# Fitting an antibody to the Link domain of HAPLN2

Arginine is a demanding thing to bind. Its charged tip prefers water, a carboxylate or a backbone carbonyl, while its long stem can rest against something greasy. This site on the Link domain of human hyaluronan and proteoglycan link protein 2 (HAPLN2) sets several arginines beside exposed aromatic rings, so a binder faces polar and nonpolar chemistry at once.

The target: VVFPYQPSRGRYQFNYYEAKQACEEQDGRLATYSQLYQAWTEGLDWCNAGWLLEGSVRYPVLTARAPCGGRGRPGIRSYGPRDRMRDRYDAFCFT

The starting antibody Fv: VH: QITLKESGPTLVKPTQTLTLTCTVSGFSLDKSVIHWIRQPPGKALEWLGVIILNDLIFYNAAFMSRLTITKDNSKNQVVLTMNNMDPVDTATYYCARNSTGSDGLGYWGQGTLVTVSS VL: DIQMTQSPSSLSASVGDRVTITCKASQDVYIMLAWYQQKPGKAPKLLIYDASNRATGVPDRFSGSGYGTDFTFTISSLQPEDIATYFCQQDASNTLTFGQGTKLEIK

Computed backbone of the complex, before any changes:
Amino acid sequence: VVFPYQPSRGRYQFNYYEAKQACEEQDGRLATYSQLYQAWTEGLDWCNAGWLLEGSVRYPVLTARAPCGGRGRPGIRSYGPRDRMRDRYDAFCFT
Amino acid sequence: QITLKESGPTLVKPTQTLTLTCTVSGFSLDKSVIHWIRQPPGKALEWLGVIILNDLIFYNAAFMSRLTITKDNSKNQVVLTMNNMDPVDTATYYCARNSTGSDGLGYWGQGTLVTVSS
Amino acid sequence: DIQMTQSPSSLSASVGDRVTITCKASQDVYIMLAWYQQKPGKAPKLLIYDASNRATGVPDRFSGSGYGTDFTFTISSLQPEDIATYFCQQDASNTLTFGQGTKLEIK
Repeated sequence: VVFPYQPSRGRYQFNYYEAKQACEEQDGRLATYSQLYQAWTEGLDWCNAGWLLEGSVRYPVLTARAPCGGRGRPGIRSYGPRDRMRDRYDAFCFT
Repeated sequence: QITLKESGPTLVKPTQTLTLTCTVSGFSLDKSVIHWIRQPPGKALEWLGVIILNDLIFYNAAFMSRLTITKDNSKNQVVLTMNNMDPVDTATYYCARNSTGSDGLGYWGQGTLVTVSS
Repeated sequence: DIQMTQSPSSLSASVGDRVTITCKASQDVYIMLAWYQQKPGKAPKLLIYDASNRATGVPDRFSGSGYGTDFTFTISSLQPEDIATYFCQQDASNTLTFGQGTKLEIK
């Protein structure tokens, strides 16, 4: 099961390595793109960008809407810079 | 392995309706995103539209009055219909799908050349 | 729609040369830019996605960079099999748009 994860202090708190550890602390691992894609086809829609295992940063959109972190069509949309040490996002975790 | 193949007429007359079929293999069409793209000879690629989950469709505004995209999951087919063809619509038509690890278009059919002339 | 303008429209280079192609977007596309290779009579082949990531199986000599509106595609050491047309594509809006292409020849 894929789920978006952020700490209680708010969104976009993890660099890549922190996101990986956070998913492990939830008894899971960072989701792969393929796992996120499968969850998206099953209804996952999350308006925040999150790290994936491959080091990409994406957000799954089923319904295109303004201020959902992106524009254009539904999909597993790419997001911003993704320096594994400097850039901070949520995480997508897989259990 | 993932494959896509376009089929349909290679010659149509002006004002006729073009119908092209993209037959897919190696993946589940009902959970897939399929694009239609064309390339006039010697010119840039033009995106025509995309069919997404639950038959949600987005068309290029420049073509949307003439385009219909449908799919039949039981036949593994996506169908492009384009009305009122004109010689400027002469192009190679492709269907394409995102790659396994990204939303880049990593899987393309071989393309089919459609010539529109009297 | 977002217009994609490539430079140059064609170029000739020798085997071993470093080749650089640019792509400029009329609006911010962030990193939502891909590069494709197309050989005559063939479908496009994805080389780079998300501005800088190589697709699976793409040799290390191919690279991309950029953010926003200005993007660069580089072949670090041109090989004979790299003769093709190269083009960029954005996916930041509802409509995908493609650059007009850069035809690369070996001199």

Every structure and outcome here is a computed prediction, and no binding has been measured. H: and L: mark the binder's heavy and light chains, numbered sequentially along each, and target residues have no prefix. Each mutant is compared with the parent, the best design so far.

## H:T100→N and L:M32→E

Together, H:T100→N and L:M32→E are predicted to strengthen binding. In CDR-H3, threonine only grazes Y33 and S34, whereas asparagine makes a backbone hydrogen bond with S34. In CDR-L1, glutamate lies against S78 as methionine does, and L:D91 loses its salt bridge to R77. Another acid plausibly suits this basic surface, but neither swap can be credited alone. Both carry forward.

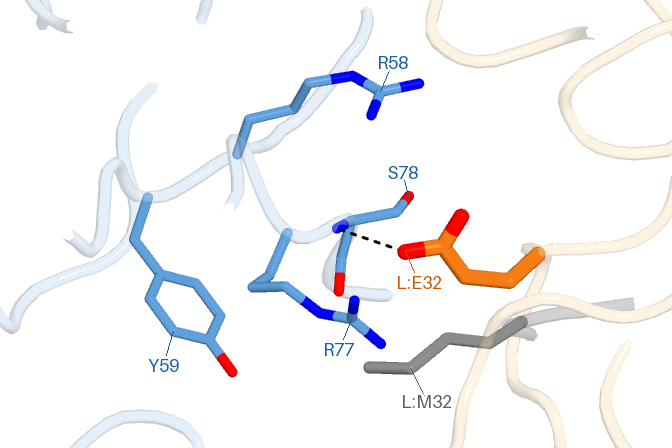
L:M32→E near R58, Y59, R77 and S78, with the old side chain gray, the new one orange and target residues blue. These views use one predicted model apiece and draw its polar contacts as dashes; the description keeps to bonds found in a majority of the models.

## H:F58→Y and L:E32→T

The binder bearing H:F58→Y and L:E32→T is expected to stick about as well as the parent. Either ring covers R73 and P74, and threonine keeps the contact with S78, so both replacements seem to do similar jobs. The parent stays.

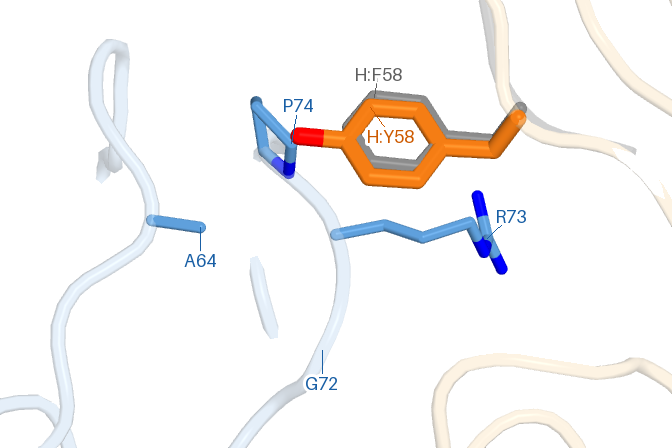
H:F58→Y beside G72, R73 and P74.

## L:L96→I

L:L96→I probably leaves the modelled hold looser, and is dropped. This CDR-L3 leucine just brushes R73, while isoleucine presses against it. The closer contact does not explain a loss.

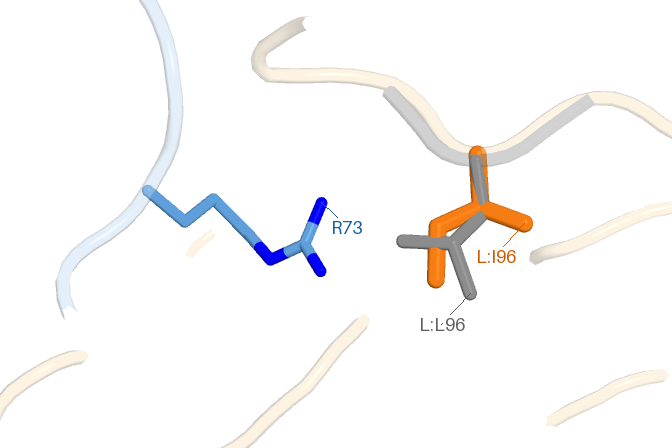
L:L96→I beside R73, with the old binder laid onto the new pose.

## L:L96→D

With L:L96→D, the predicted complex probably forms less readily. Aspartate turns a faint contact with R73 into a salt bridge, but L:D91 loses its own bridge to that arginine and H:I52 leaves W40. The new acid may merely displace an existing partner. Leucine stays.

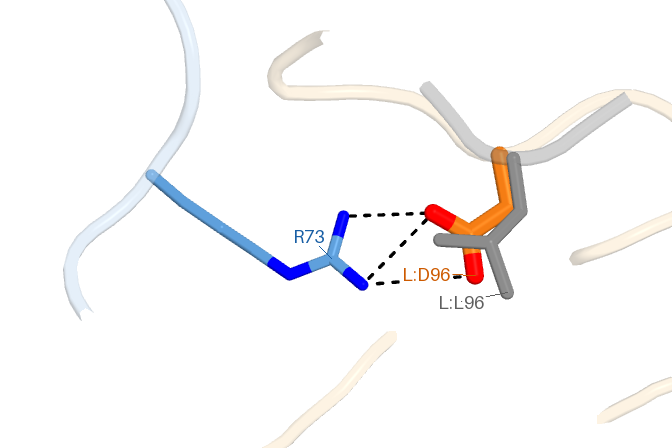
L:L96→D beside R73.

## H:K31→W

H:K31→W greatly weakens predicted binding. The CDR-H1 lysine rests on T41 and makes a backbone hydrogen bond with Y37. With tryptophan, the binder cannot be placed reliably, so there are no new contacts to read. The indole may be too bulky beside this helix, and it is discarded.

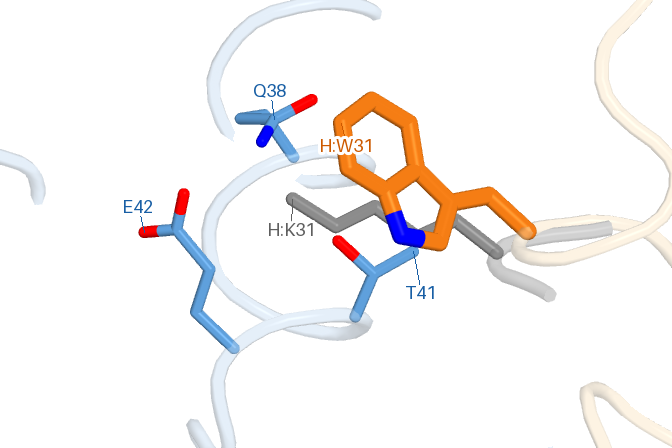
H:K31→W near Q38, T41 and E42.

## L:N94→Y

The binder bearing L:N94→Y is predicted to stick better than the parent. In CDR-L3, asparagine touches G72 and hydrogen-bonds with R73 through both backbone and side chain. Tyrosine gives up the side-chain bond, but lies against R73 and adds a backbone-to-backbone bond with R71. A flat ring is a good partner for arginine, which may explain the gain. This mutant becomes the parent.

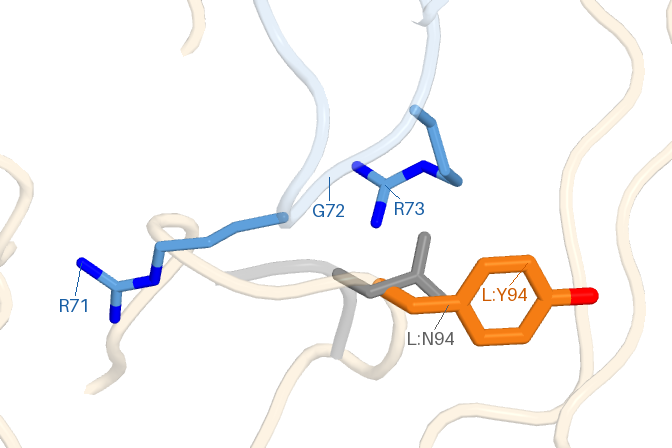
L:N94→Y with R71, G72 and R73.

## H:S32→I and L:Y30→E

H:S32→I with L:Y30→E leaves the computed hold looser. Both positions stay peripheral: H:32 skims Y37, and L:30 shifts from the edge of R71 to that of S78, Y79 and G80. Despite new hydrogen bonds elsewhere, H:K31 comes off T41 and L:Y94 stops leaning on R73, which may be the cost. Neither swap is kept.

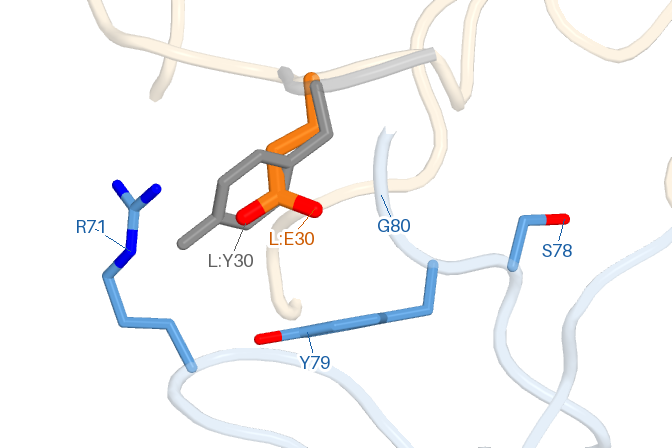
L:Y30→E near R71, S78, Y79 and G80.

## H:I52→M

With H:I52→M, the complex is predicted to form far less readily. This CDR-H2 isoleucine nestles against W40 and P74, and the mutant yields no trustworthy arrangement. Since methionine is also hydrophobic, the compact, branched shape may be what matters. Isoleucine stays.

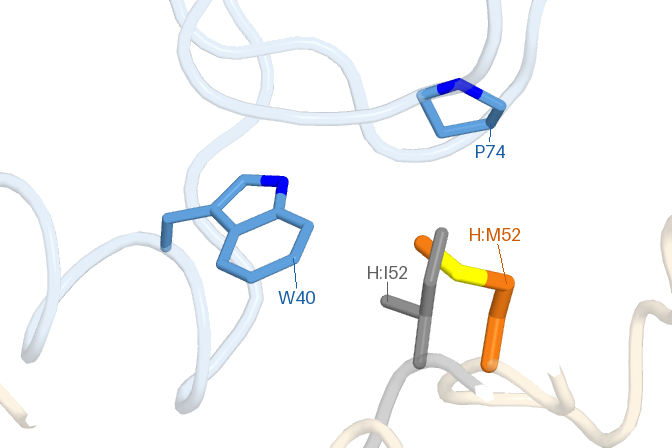
H:I52→M with W40 and P74.

## H:G101→Y and L:Y94→D

H:G101→Y and L:Y94→D leave predicted binding about unchanged. The CDR-H3 tyrosine, like glycine, hardly reaches Y33. Aspartate loses the backbone bond with R71, but contacts G72 and R73 and adds a bond to the R73 backbone. Gains and losses may cancel, and the parent stands.

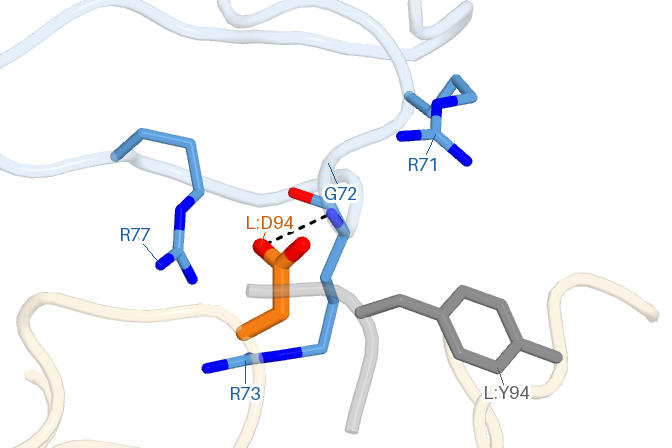
L:Y94→D among R71, G72, R73 and R77.

## H:G101→V

The binder bearing H:G101→V is expected to stick better than the parent. Glycine only skirts Y33 and R58, while valine makes a backbone hydrogen bond with R58. L:E32 also gains a bond to the S78 backbone. A branched residue restricts the main chain, so valine may help by steadying CDR-H3. It carries forward.

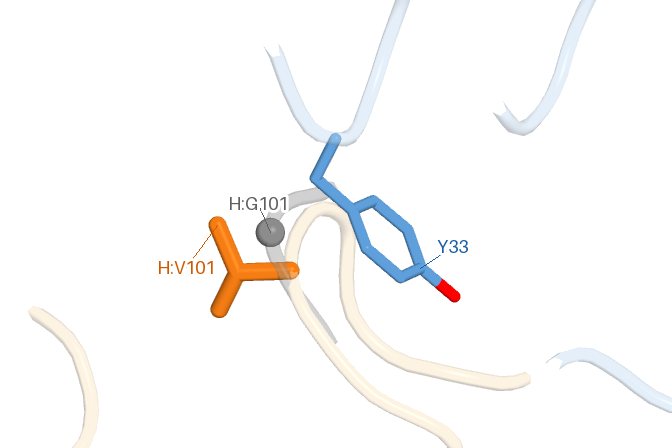
H:G101→V near Y33.

## H:V101→F and L:A92→Y

H:V101→F with L:A92→Y leaves the modelled hold about as it was. L:92 keeps its backbone bond with R77. Phenylalanine loses the bond with R58, so that bond seems dispensable here, perhaps offset as H:L53 settles on W40 and H:L56 on P74. The parent is retained.

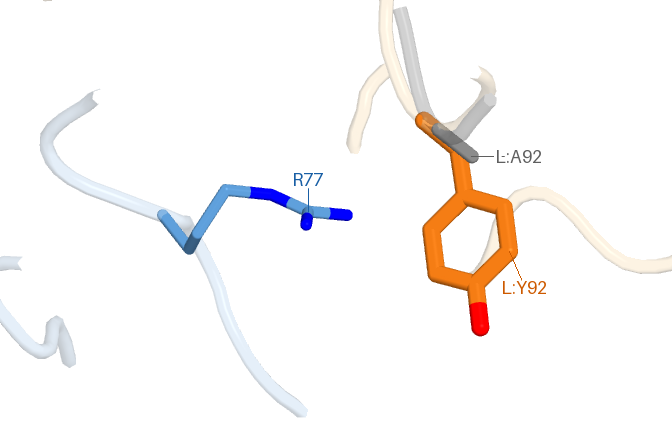
L:A92→Y beside R77.

## H:L53→F

With H:L53→F, the predicted complex forms about as readily. The CDR-H2 leucine contacts T41, and phenylalanine also reaches W40 and L62. However, H:I52 loses W40 and L:D50 its salt bridge to R82, so the ring seems to redistribute contact without a net benefit. Leucine stays.

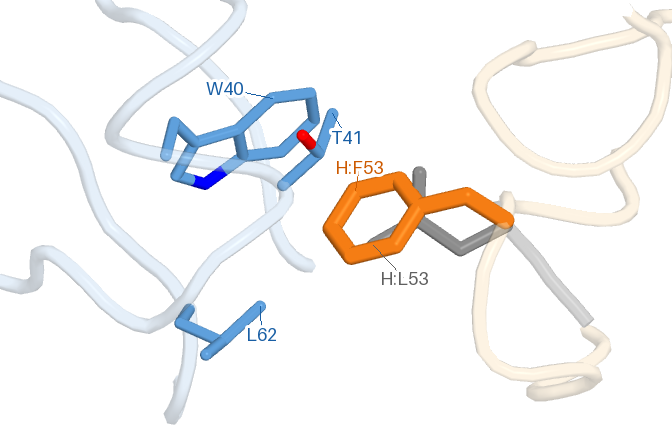
H:L53→F with W40, T41 and L62.

## L:Y94→D and L:L96→I

L:Y94→D and L:L96→I together sharply weaken predicted binding. Aspartate bonds to the G72 backbone, but gives up tyrosine's packing on G72 and R73 and its bond with R71. Isoleucine moves against R73. Farther off, H:I52 loses P74, H:V101 its bond with R58, and H:D103 its salt bridge to R71, suggesting a disturbance across the interface. The pair is dropped.

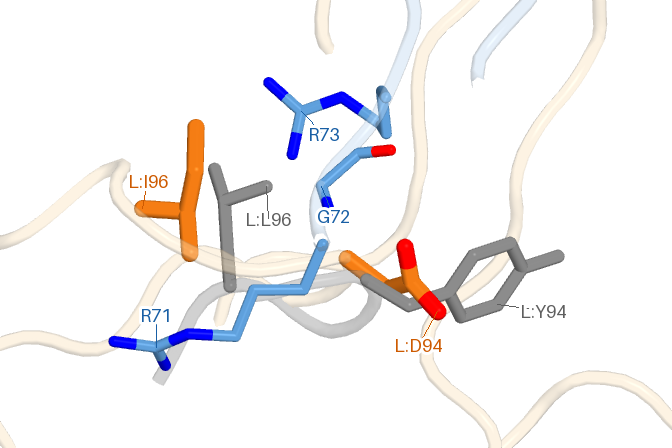
L:Y94→D and L:L96→I with R71, G72 and R73.

## H:S102→L

The binder bearing H:S102→L is predicted to stick worse than the parent. Neither residue makes much contact, but the CDR-H3 neighbors change: H:V101 loses its bond with R58, and H:D103 switches its salt bridge from R71 to R58. The larger side chain may reshape the loop. Serine stays.

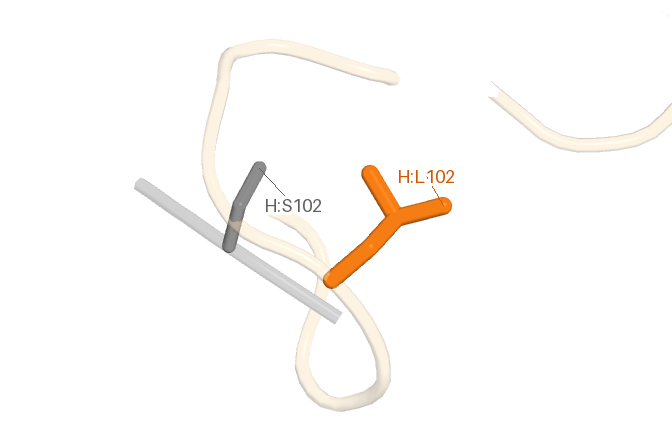
H:S102→L, with the old binder laid onto the new pose and no target residue close enough to draw.

## L:L96→I on the current parent

This time, L:L96→I leaves the computed hold about as it was, and it is not adopted. Both side chains scarcely meet R73. The large loss alongside L:Y94→D on this same parent therefore points to the aspartate, or to the combination.

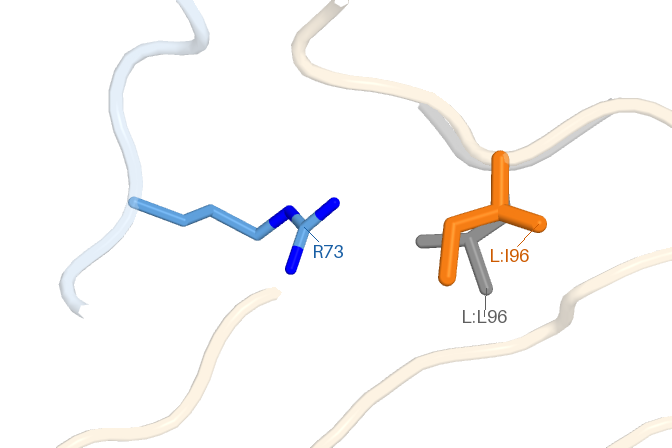
L:L96→I near R73.

## L:I31→V

With L:I31→V, the complex is expected to form about as readily. Both CDR-L1 residues sit against S78 and Y79, so isoleucine's extra carbon appears unnecessary. The parent is unchanged.

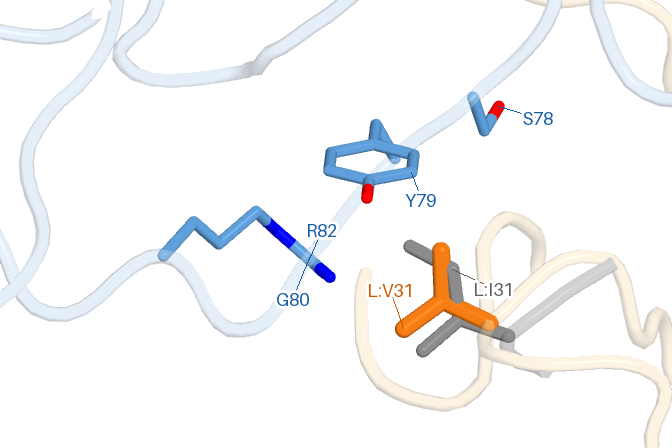
L:I31→V near S78, Y79, G80 and R82.

## H:D103→N and L:A92→Y

H:D103→N with L:A92→Y is predicted to weaken binding severely. Neutral asparagine trades the R71 salt bridge for hydrogen bonds to Y33 and the I76 backbone, while L:92 keeps its bond with R77. Because L:A92→Y is tolerated alongside H:V101→F, the lost charge is the likelier cause, though no mutant isolates it. Neither swap is kept.

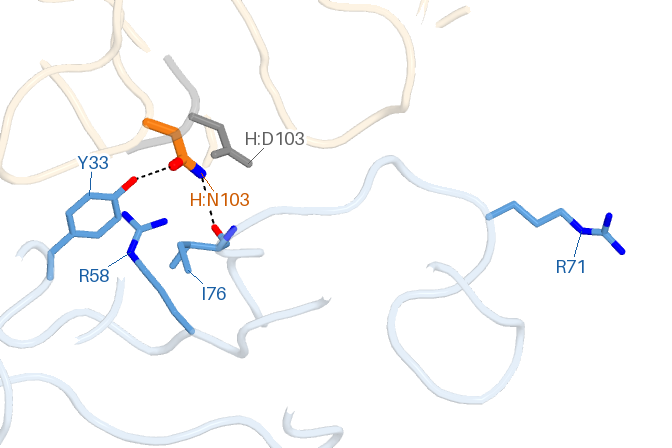
H:D103→N among Y33, R58, R71 and I76.

## H:V101→G and L:A92→S

The binder bearing H:V101→G and L:A92→S is expected to stick worse than the parent. Glycine forfeits the backbone bond with R58. Serine keeps the bond with R77 and adds one to R71, but H:D103 and L:D91 both lose their salt bridges to R71. Undoing the helpful valine plausibly contributes, and serine may too. Both are dropped.

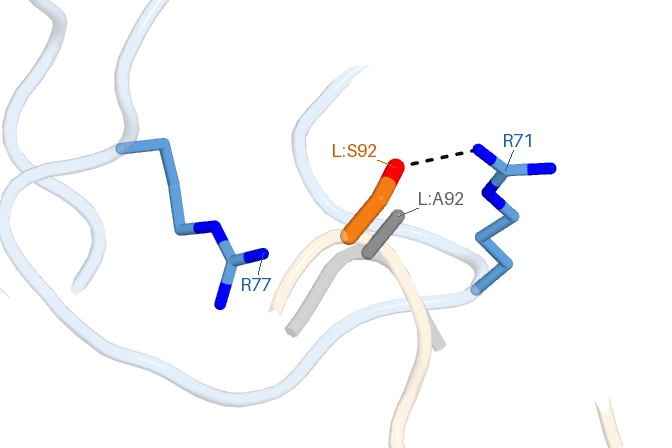
L:A92→S with R71 and R77.

## The design with H:T100→N, H:G101→V, L:M32→E and L:N94→Y

The best design carries these four swaps. It is predicted to bind far better than the start, and its interface is modelled with confidence.

Its sequence: VH: QITLKESGPTLVKPTQTLTLTCTVSGFSLDKSVIHWIRQPPGKALEWLGVIILNDLIFYNAAFMSRLTITKDNSKNQVVLTMNNMDPVDTATYYCARNSNVSDGLGYWGQGTLVTVSS VL: DIQMTQSPSSLSASVGDRVTITCKASQDVYIELAWYQQKPGKAPKLLIYDASNRATGVPDRFSGSGYGTDFTFTISSLQPEDIATYFCQQDASYTLTFGQGTKLEIK

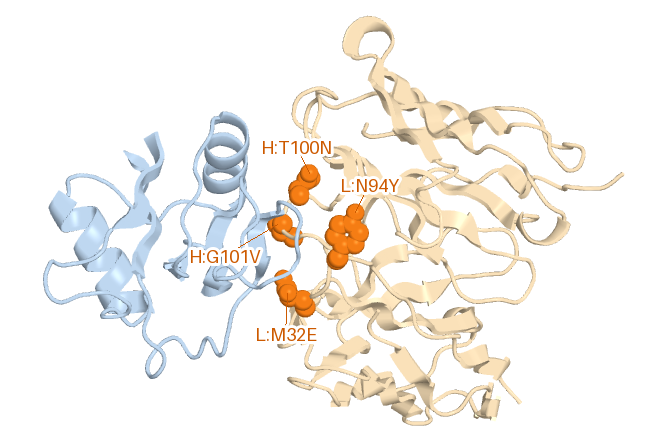
The final complex, with the target pale blue, the binder pale orange and side chains that differ from the start as orange spheres.

## What this target wants

The predictions favor acids placed to meet the arginines: H:D103 at R71, L:D91 at R71 and R73, and L:D50 at R58 and R82. L:E32 pairs with R77, although its gain comes jointly with H:N100, and threonine is tolerated there in a double mutant.

They also favor close nonpolar packing, with branched H:I52 on W40 and P74 and the aromatic H:W47, H:F58 and L:Y94 around R73. In CDR-H3, valine is preferred to glycine at H:101, and serine to leucine at H:102. There is latitude at H:53, which accepts leucine or phenylalanine, and at L:31, which accepts isoleucine or valine.

The predictions argue most strongly against tryptophan at H:31, methionine at H:52, and the pairs H:D103→N with L:A92→Y and L:Y94→D with L:L96→I. An acid at L:96 is probably best avoided too, since a new salt bridge seems to offer little when it takes an arginine from an existing partner.